# Fitting a helical minibinder to a DUF3284 protein

The site on this DUF3284 domain-containing protein from Lachnospiraceae mixes greasy and aromatic side chains with lysines and arginines, spread over helices, strands and loops. A binder has to cover the nonpolar surface without stranding a polar group or crowding like charges.

Target: MKVEKVLRAAPDEFFGVIEHSLRYEIEKYGGKAEGTYELCEGFCYDKKIRYKKKEYRMQTELKAFRPPHSYRVLMKSDLGNASVSYEILPNGEDEIRVIYREDTCDEDGNMNTSFGRELFGKMQAGRVKRRLSRMEKYIRSQRMD

Starting design: GDDAIFSVYDQIDSLEDYIEQIKLDKLLEKAANSDDGSFSKKDKAEIYKIISYFEAKLAERGGNASADEILEKIKKLVDSN

The two are predicted to dock like this:
């Protein structure tokens, strides 16, 4: 699944929001304290999620961390794998083109289309479009101080 | 107070959606692989619980016409078999 959008932001402003969100997740859910880790390619953290009386474990590996332009993670679980990336390109003055990709495969590595996978992809695309707009609004609001 | 805006990985909800998607596809595949291509009464009930999950999430998230279209296709499939 891919979402592409032009935002009124600078590359380092947008990447800074990604990094802040990643650090929040690592420190809240990943069992690591602020100042005890370094974000680089190969960095990994684990997280546990409880849902309907089951515990799910997810490992996230940072596959690309190249501020302000490129971010990619691989997430692995018993339910399969997911890859998430942001590519951030200049788009003239005070604009960026953000390319978001998210790809999932089942526990056997299959990427076959099905009704449930199509539904999930549409829901994720909607969520990402909303998130990109909120990130833009946040960035713009920080400039007005 | 801006941490809720910037969860790049709102993964609790995304993981829950992913789990429900897997369950849905397994139930649809089970019927497709059955001798008569039909759904059991129990499996129809479970599919409709999953549909209700996604309908509630879509309503909370401001709707999604493309997702609604897919949900309607699933309902038609289940109701016809």
């Amino acid at each position: 699944m891919k979402v592409e959008k032009v935002l009124r932001a600078a590359p380092d402003e947008f990447f800074g929001v990604i990094e802040h969100s990643l650090r929040y997740e690592i420190e809240k859910y990943g069992g690591k304290a602020e100042g005890t880790y370094e974000l680089c390619e190969g960095f990994c953290y684990d997280k546990k999620i409880r849902y309907k009386k089951k515990e799910y474990r997810m490992q996230t590996e940072l596959k690309a961390f190249r501020p302000p332009h490129s971010y990619r993670v691989l997430m692995k679980s018993d339910l399969g794998n997911a890859s998430v990336s942001y590519e951030i390109l200049p788009n003239g003055e005070d604009e960026i083109r953000v390319i978001y990709r998210e790809d999932t495969c089942d526990e056997d590595g299959n990427m076959n289309t099905s009704f449930g996978r199509e539904l999930f992809g549409k829901m994720q695309a909607g969520r990402v479009k909303r998130r990109l707009s909120r990130m833009e609004k946040y960035i713009r609001s920080q400039r007005m101080d | 107070g801006d941490d809720a805006i910037f969860s790049v990985y709102d993964q609790i909800d995304s993981l829950e959606d992913y789990i429900e998607q897997i369950k849905l596809d397994k139930l649809l595949e089970k019927a497709a692989n059955s001798d008569d291509g039909s759904f059991s009464k129990k499996d129809k009930a479970e599919i409709y619980k999953i549909i209700s999950y996604f309908e509630a999430k879509l309503a909370e998230r401001g709707g999604n016409a493309s997702a609604d279209e897919i949900l309607e296709k699933i309902k038609k499939l289940v109701d016809s078999n």

The binder has 81 residues in three helices. Its long first helix runs across the site, while the second and third meet the target helix bearing Phe115, Leu119 and Met123. All structures and effects on binding here come from a prediction model, and none from a laboratory measurement. Changes are always made in the binder, and the contact partners named are the target's.

## 1. A4F/N64Y

Binder Ala4, in helix 1, has no steady partner, and loop residue Asn64 hydrogen-bonds to the backbone of target Lys122. The variant is predicted to diminish binding, so the starting design stays the running best.

Phe4 lies against Arg134 and Tyr138, while Tyr64 meets Met123 and Gly126 and hydrogen-bonds to Arg130. These gains may not repay the lost backbone bond, or another lost between binder Ser14 and target Gln124.

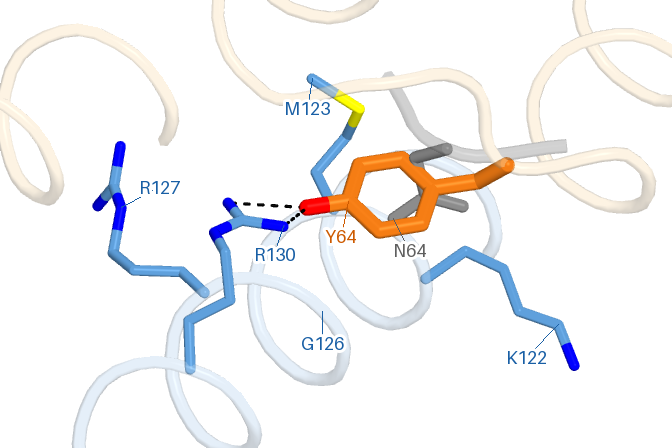
N64Y near target Lys122, Met123 and Arg130, with the old side chain gray, the new one orange and target residues blue. These views use one predicted model apiece and draw its polar contacts as dashes; the discussion ignores those that don't recur across predictions.

## 2. L15F/R61Q

Binder Leu15, in helix 1, rests on target strand residues Ile49 and Met58. Arg61, in helix 2, sits near the like charge of target Arg127. Together the changes are predicted to boost binding, and this variant becomes the running best.

Phe15 keeps both partners and adds Tyr56 and Ser77, and neutral Gln61 hydrogen-bonds to Arg130. Fuller coverage of the strands and relief of repulsion are both plausible causes.

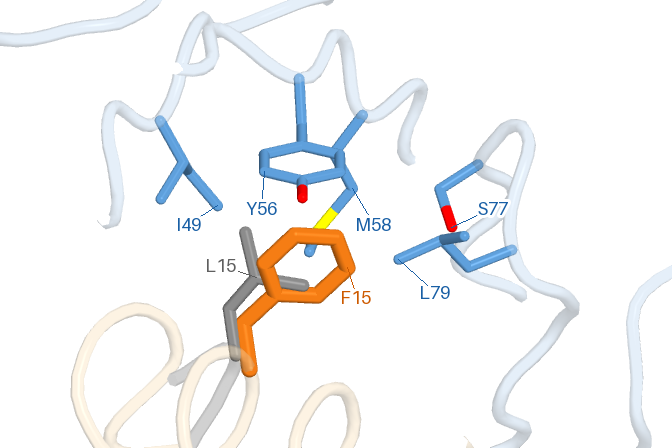
L15F among target Ile49, Tyr56, Met58 and Ser77.

## 3. L28Q/E29D

In helix 1, binder Leu28 leans on target Phe115, and Glu29 has no regular partner. The pair is predicted to diminish binding sharply and is dropped.

Gln28 only grazes Thr113 and Phe115, and Asp29 finds nothing to touch. An amide is probably a poor substitute for leucine against an aromatic ring.

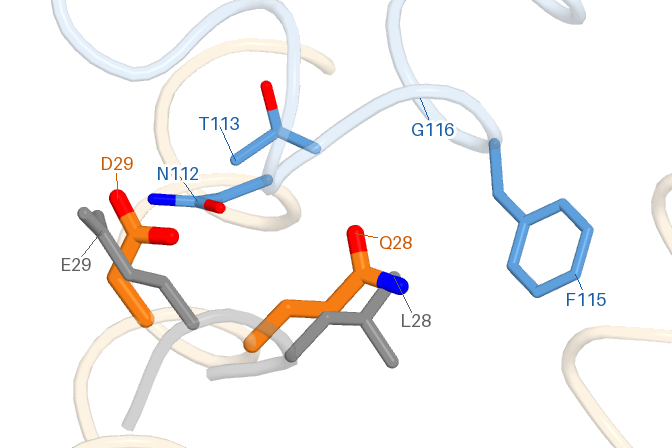
L28Q/E29D near target Thr113 and Phe115.

## 4. D10E/I12V

Binder Asp10 forms a salt bridge with target Arg131, while Ile12 makes no lasting contact. Predicted binding is essentially unchanged, and the running best stands.

Glu10 trades the bridge for contact with Met75, and Val12 brushes Ile49. That bridge appears dispensable, or its loss is offset.

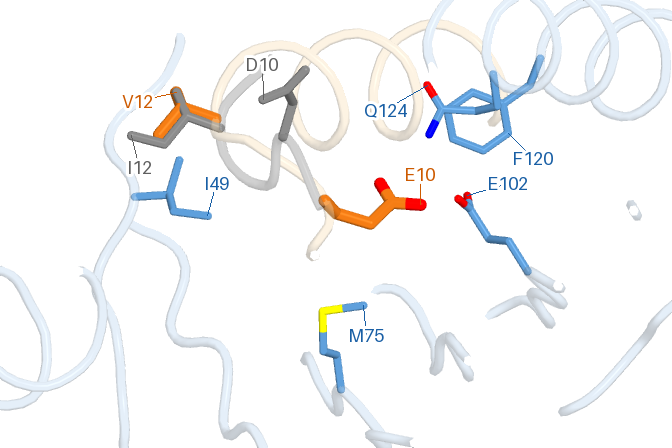
D10E/I12V near target Ile49 and Met75, with the old binder overlaid on the new pose.

## 5. D3S/I19L

Binder Asp3 touches and hydrogen-bonds to target His20, and Ile19 nestles against Tyr51, Tyr56 and Leu79. These changes are predicted to diminish binding and are not kept.

Leu19 retains the same partners, but Ser3 has none, and binder Val8 leaves target Ile18 and Tyr86. The start of helix 1 may be loosened, though leucine's different branching could also matter.

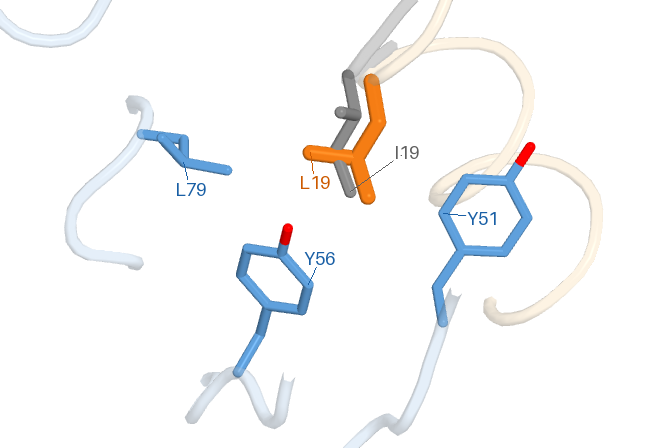
I19L against target Tyr51, Tyr56 and Leu79.

## 6. D13L/L58Y

Binder Asp13 skims target Arg127, and Leu58, in helix 2, contacts Met123. The variant is set aside because it is predicted to diminish binding.

Leu13 reaches Met75, Ala82, Glu102 and Phe120. Tyr58 spreads over Leu119, Lys122 and Met123, hydrogen-bonding to the target backbone. Meanwhile, binder Val8 and Tyr9 lose contacts, so the added bulk may shift the binder instead of tightening its fit.

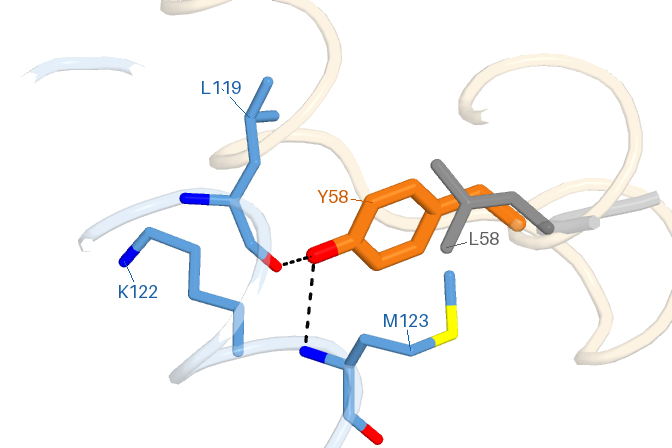
L58Y beside target Leu119, Lys122 and Met123.

## 7. K23R/Y53F

Binder Lys23 lies near positively charged target Lys52, and Tyr53, in helix 2, scarcely reaches Tyr51. The prediction shows no real change in binding, so neither change is carried forward.

Arg23 preserves the like-charge pairing and Phe53 remains peripheral, which probably explains the flat result.

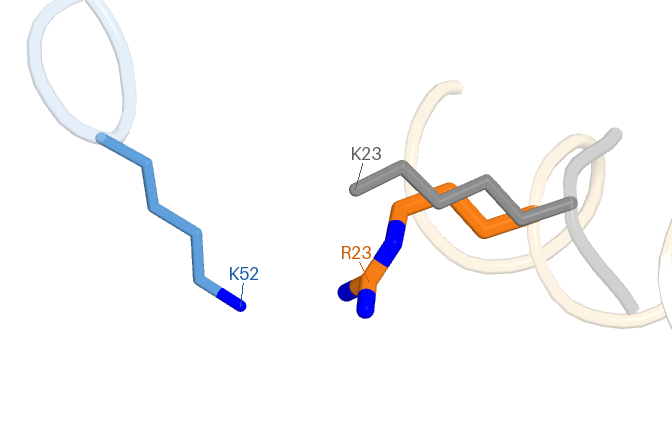
K23R next to target Lys52.

## 8. F6M/Y9E

Binder Phe6 lies on target Arg134, Met135 and Tyr138, with a backbone hydrogen bond to Ser21. Tyr9 contacts Met75, Val84 and Glu102, hydrogen-bonding to the last. Replacing both rings is predicted to boost binding, making this the running best.

Met6 touches only Arg134, and Glu9 has no steady partner. The start of helix 1 resettles, with binder Ile5 and Val8 on target Tyr24 and binder Asp3 on Tyr138. This seating may suit the helix better, although neither change can be credited alone.

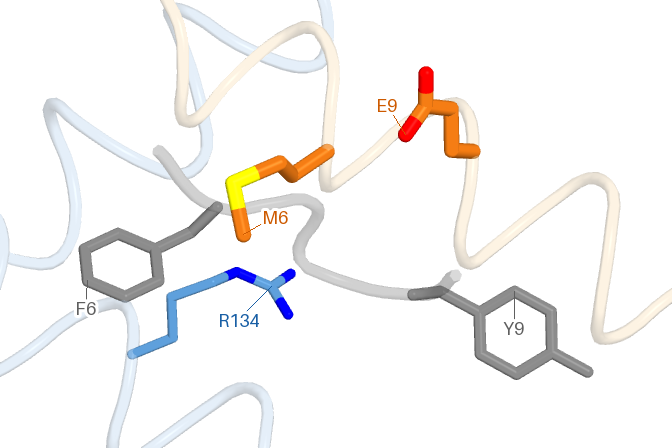
F6M/Y9E with target Arg134, the old binder overlaid on the new pose.

## 9. F54H/S66I

Binder Phe54, in helix 2, covers target Leu119 and Met123, and Ser66, in helix 3, touches Lys122. The variant is predicted to diminish binding severely and is discarded.

The model cannot place this binder with confidence, so its contacts are unknown. A more polar ring may suit leucine and methionine poorly, or the branched isoleucine may disturb helix 3.

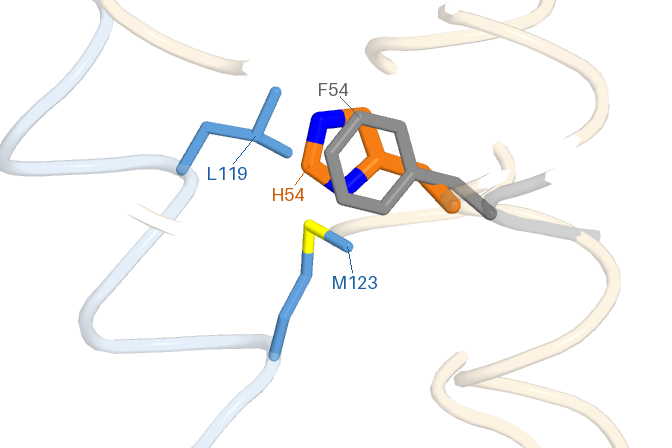
F54H with target Leu119 and Met123.

## 10. D3N/D17Q

Binder Asp3 now touches target Tyr138, while Asp17 sits against Phe120 and forms a salt bridge with Arg127. Turning both acids into amides is predicted to diminish binding greatly, and the running best holds.

Gln17 keeps Phe120 but offers Arg127 only a hydrogen bond, and Asn3 slips off Tyr138. Losing the charge pair in this arginine-rich region is a likely cost, though Asn3 may contribute.

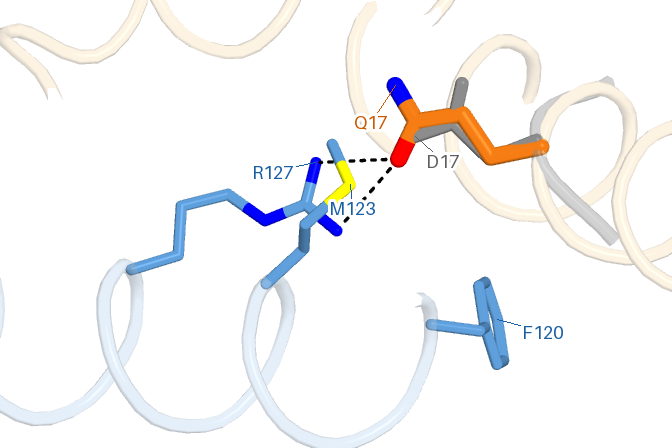
D17Q near target Phe120 and Arg127, with the old binder overlaid on the new pose.

## 11. I5L/Y18R

Binder Ile5 rests on target Tyr24, and Tyr18 on Leu79, Thr104 and Phe120. Binding is predicted to stay about level, and the variant is not adopted.

Leu5 keeps Tyr24. Arg18 holds Leu79 and Phe120 despite approaching the like charge of Arg117, perhaps because its long stem replaces part of the ring's surface.

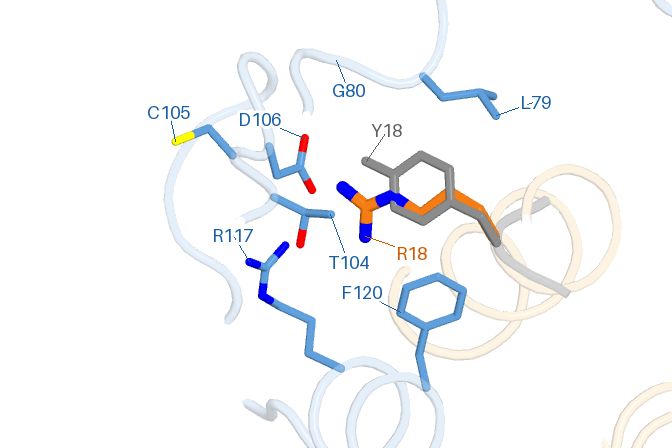
Y18R among target Leu79, Thr104, Arg117 and Phe120.

## 12. D25Y/Q61D

Binder Asp25 touches target Gly116 and hydrogen-bonds to the backbone of Gly116 and Arg117. Gln61 hydrogen-bonds to Arg130. This combination is predicted to diminish binding by a wide margin and is dropped.

Asp61 gains salt bridges to Arg127 and Arg130, but Tyr25 moves to Met111, Asn112 and Thr113. A small carboxylate suits the exposed backbone NH groups at the start of a helix, and losing that cap probably outweighs the new bridges.

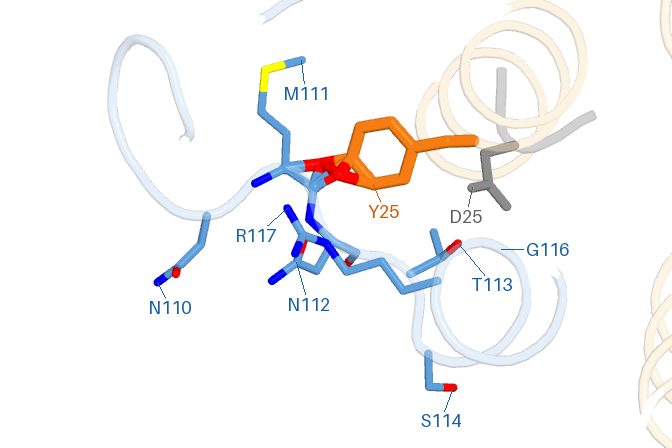
D25Y near target Met111, Thr113, Gly116 and Arg117.

## 13. D2N/L28Q

Binder Asp2 has no stable partner, and Leu28 contacts target Phe115. The changes are predicted to diminish binding steeply, leaving the running best in place.

No reliable binding arrangement emerges. L28Q has now fared badly alongside two different conservative changes at noncontacting positions, which points to the loss of leucine as the cause.

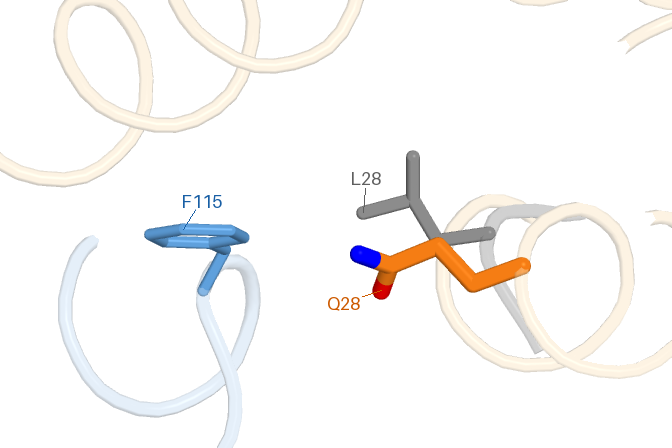
L28Q with target Phe115, the variant overlaid on the earlier design's pose.

## 14. D3N/A4L

Binder Asp3 touches target Tyr138, and Ala4 now lies against Tyr24. The model predicts that the pair diminishes binding, so it is not retained.

Asn3 keeps Tyr138, while Leu4 contacts His20 instead of Tyr24. Leucine may be too large for alanine's place, or the charge at position 3 may matter. The contacts do not settle which.

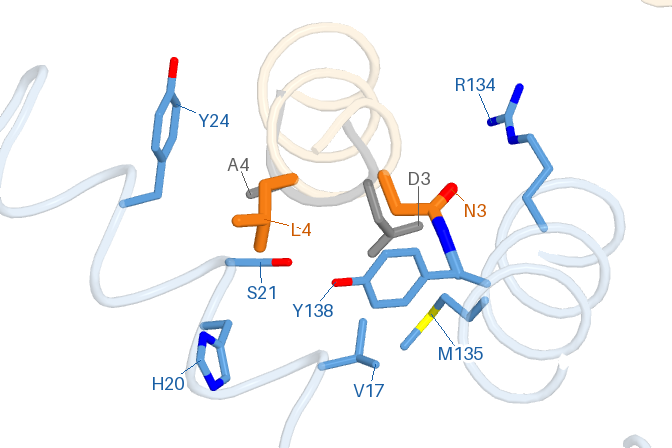
D3N/A4L near target His20, Tyr24 and Tyr138.

## 15. Y18M/L58F

Binder Tyr18 meets target Leu79, Thr104 and Phe120, and Leu58 meets Met123. Here the changes are predicted to diminish binding heavily, and both are discarded.

Met18 loses Thr104, Phe58 adds Leu119 and Lys122, and the start of helix 1 loses contacts with Tyr24 and Tyr138. Since Arg18 also loses Thr104 with little predicted effect, suspicion falls on the ring at position 58, as in variant 6.

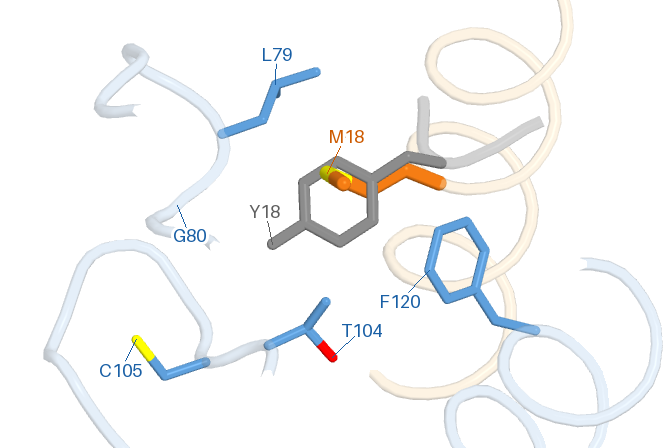
Y18M near target Leu79, Thr104 and Phe120.

## 16. V8N/Y53D

Binder Val8 sits against target Tyr24, Glu25 and Tyr29, while Tyr53 is just within reach of Tyr51. The variant is predicted to diminish binding strongly and goes no further.

Asn8 hydrogen-bonds to Tyr29 but gives up the other partners, and Asp53 makes no steady contact. The tyrosines may prefer a nonpolar neighbor, and aspartate could also destabilize helix 2.

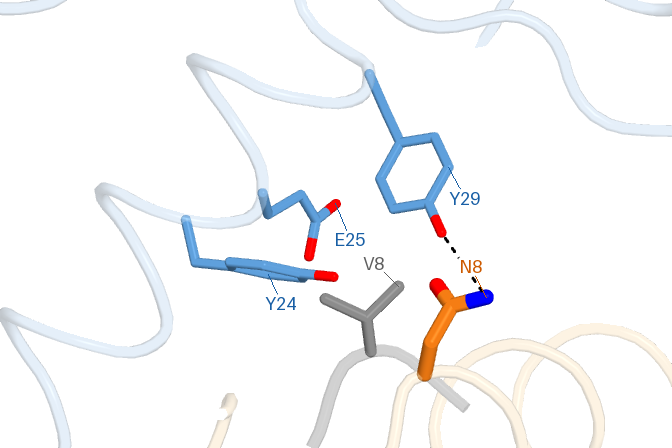
V8N beside target Tyr24, Glu25 and Tyr29.

## 17. G1K/E20I

Binder Gly1 grazes target His20. Glu20 lies against Tyr51, hydrogen-bonds to it and forms a salt bridge with Lys52. Changing both is predicted to diminish binding, so the running best remains.

Lys1 only brushes Tyr138, and Ile20 has no steady partner. Isoleucine can supply neither of glutamate's polar interactions, which probably accounts for the decline.

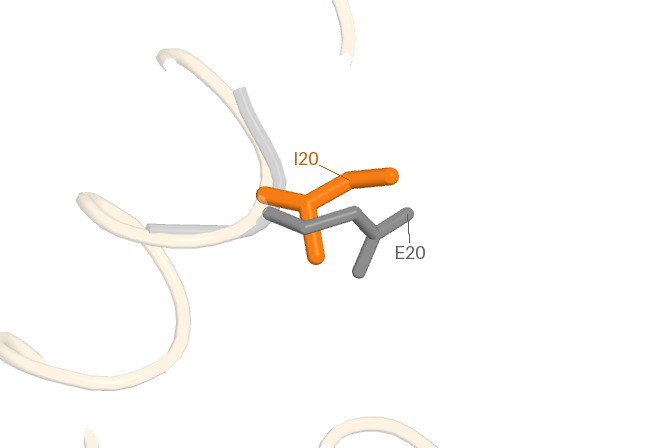
E20I, with the old binder overlaid on the new pose and no target residue close enough to draw.

## 18. D25I/L71S

Binder Asp25 bonds to the target backbone at Gly116 and Arg117, and Leu71, in helix 3, touches Leu119. This variant is predicted to diminish binding drastically and is set aside.

Its position on the target is too uncertain to read contacts from. Isoleucine cannot cap a helix, and serine offers little nonpolar surface, so either change could be responsible.

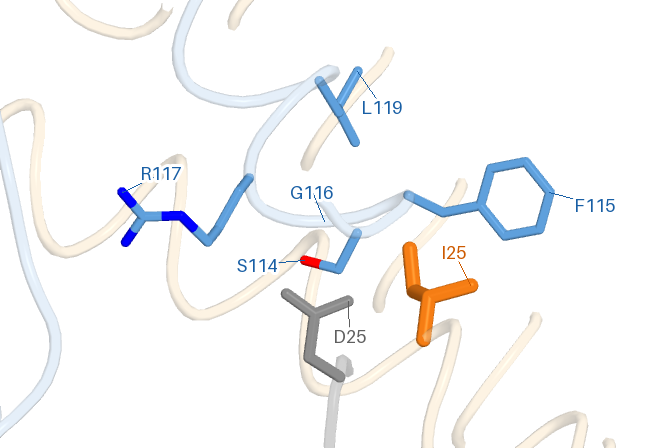
D25I near target Gly116 and Arg117, with the variant overlaid on the earlier design's pose.

## 19. Y18F/E20I

Binder Tyr18 contacts target Leu79, Thr104 and Phe120, and Glu20 pairs with Tyr51 and Lys52. The two changes are predicted to diminish binding substantially and are not kept.

Phe18 holds the ring's contacts and adds Gly80, while Ile20 again has no partner. Losing glutamate is the likely shared cost with variant 17, though the contacts do not clearly explain the larger drop here.

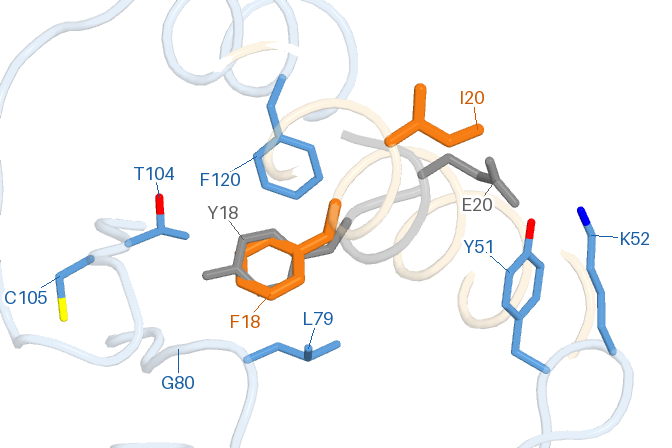
Y18F/E20I near target Tyr51, Lys52, Leu79 and Phe120.

## What this target wants

The overall best is variant 8, which carries F6M/Y9E/L15F/R61Q. It is predicted to bind far better than the starting design, with a confidently modelled interface.

Final design: GDDAIMSVEDQIDSFEDYIEQIKLDKLLEKAANSDDGSFSKKDKAEIYKIISYFEAKLAEQGGNASADEILEKIKKLVDSN

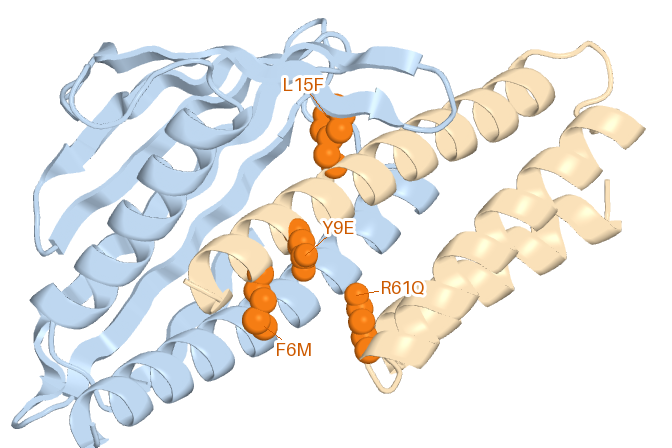
The final complex, with the target pale blue, the binder pale orange and side chains that differ from the start shown as orange spheres.

The predictions favor nonpolar side chains in three regions, although paired changes leave each residue's share uncertain. Binder Phe15 and Ile19 cover the target surface around Ile49, Tyr56 and Leu79. Binder Leu28 and Phe54, together with helix 3, enclose target Phe115, Leu119 and Met123. Binder Ile5 and Val8 rest on target Tyr24, a seating that appears once the rings at positions 6 and 9 are gone. Binder position 18, against target Leu79 and Phe120, does well with tyrosine and seems to tolerate arginine.

The favored polar contacts are specific. Binder Asp25 caps the target backbone at Gly116 and Arg117, Asp17 pairs with target Arg127, and Glu20 engages target Tyr51 and Lys52. Neutral glutamine appears to suit binder position 61, near the target's arginines, and every variant that replaces binder Asp3 fares worse.

The predictions argue against removing those acids, placing polar groups at binder positions 8, 28 or 54, and enlarging positions 4 or 58. Extra contacts alone are a poor guide, since several variants gain them while predicted binding falls.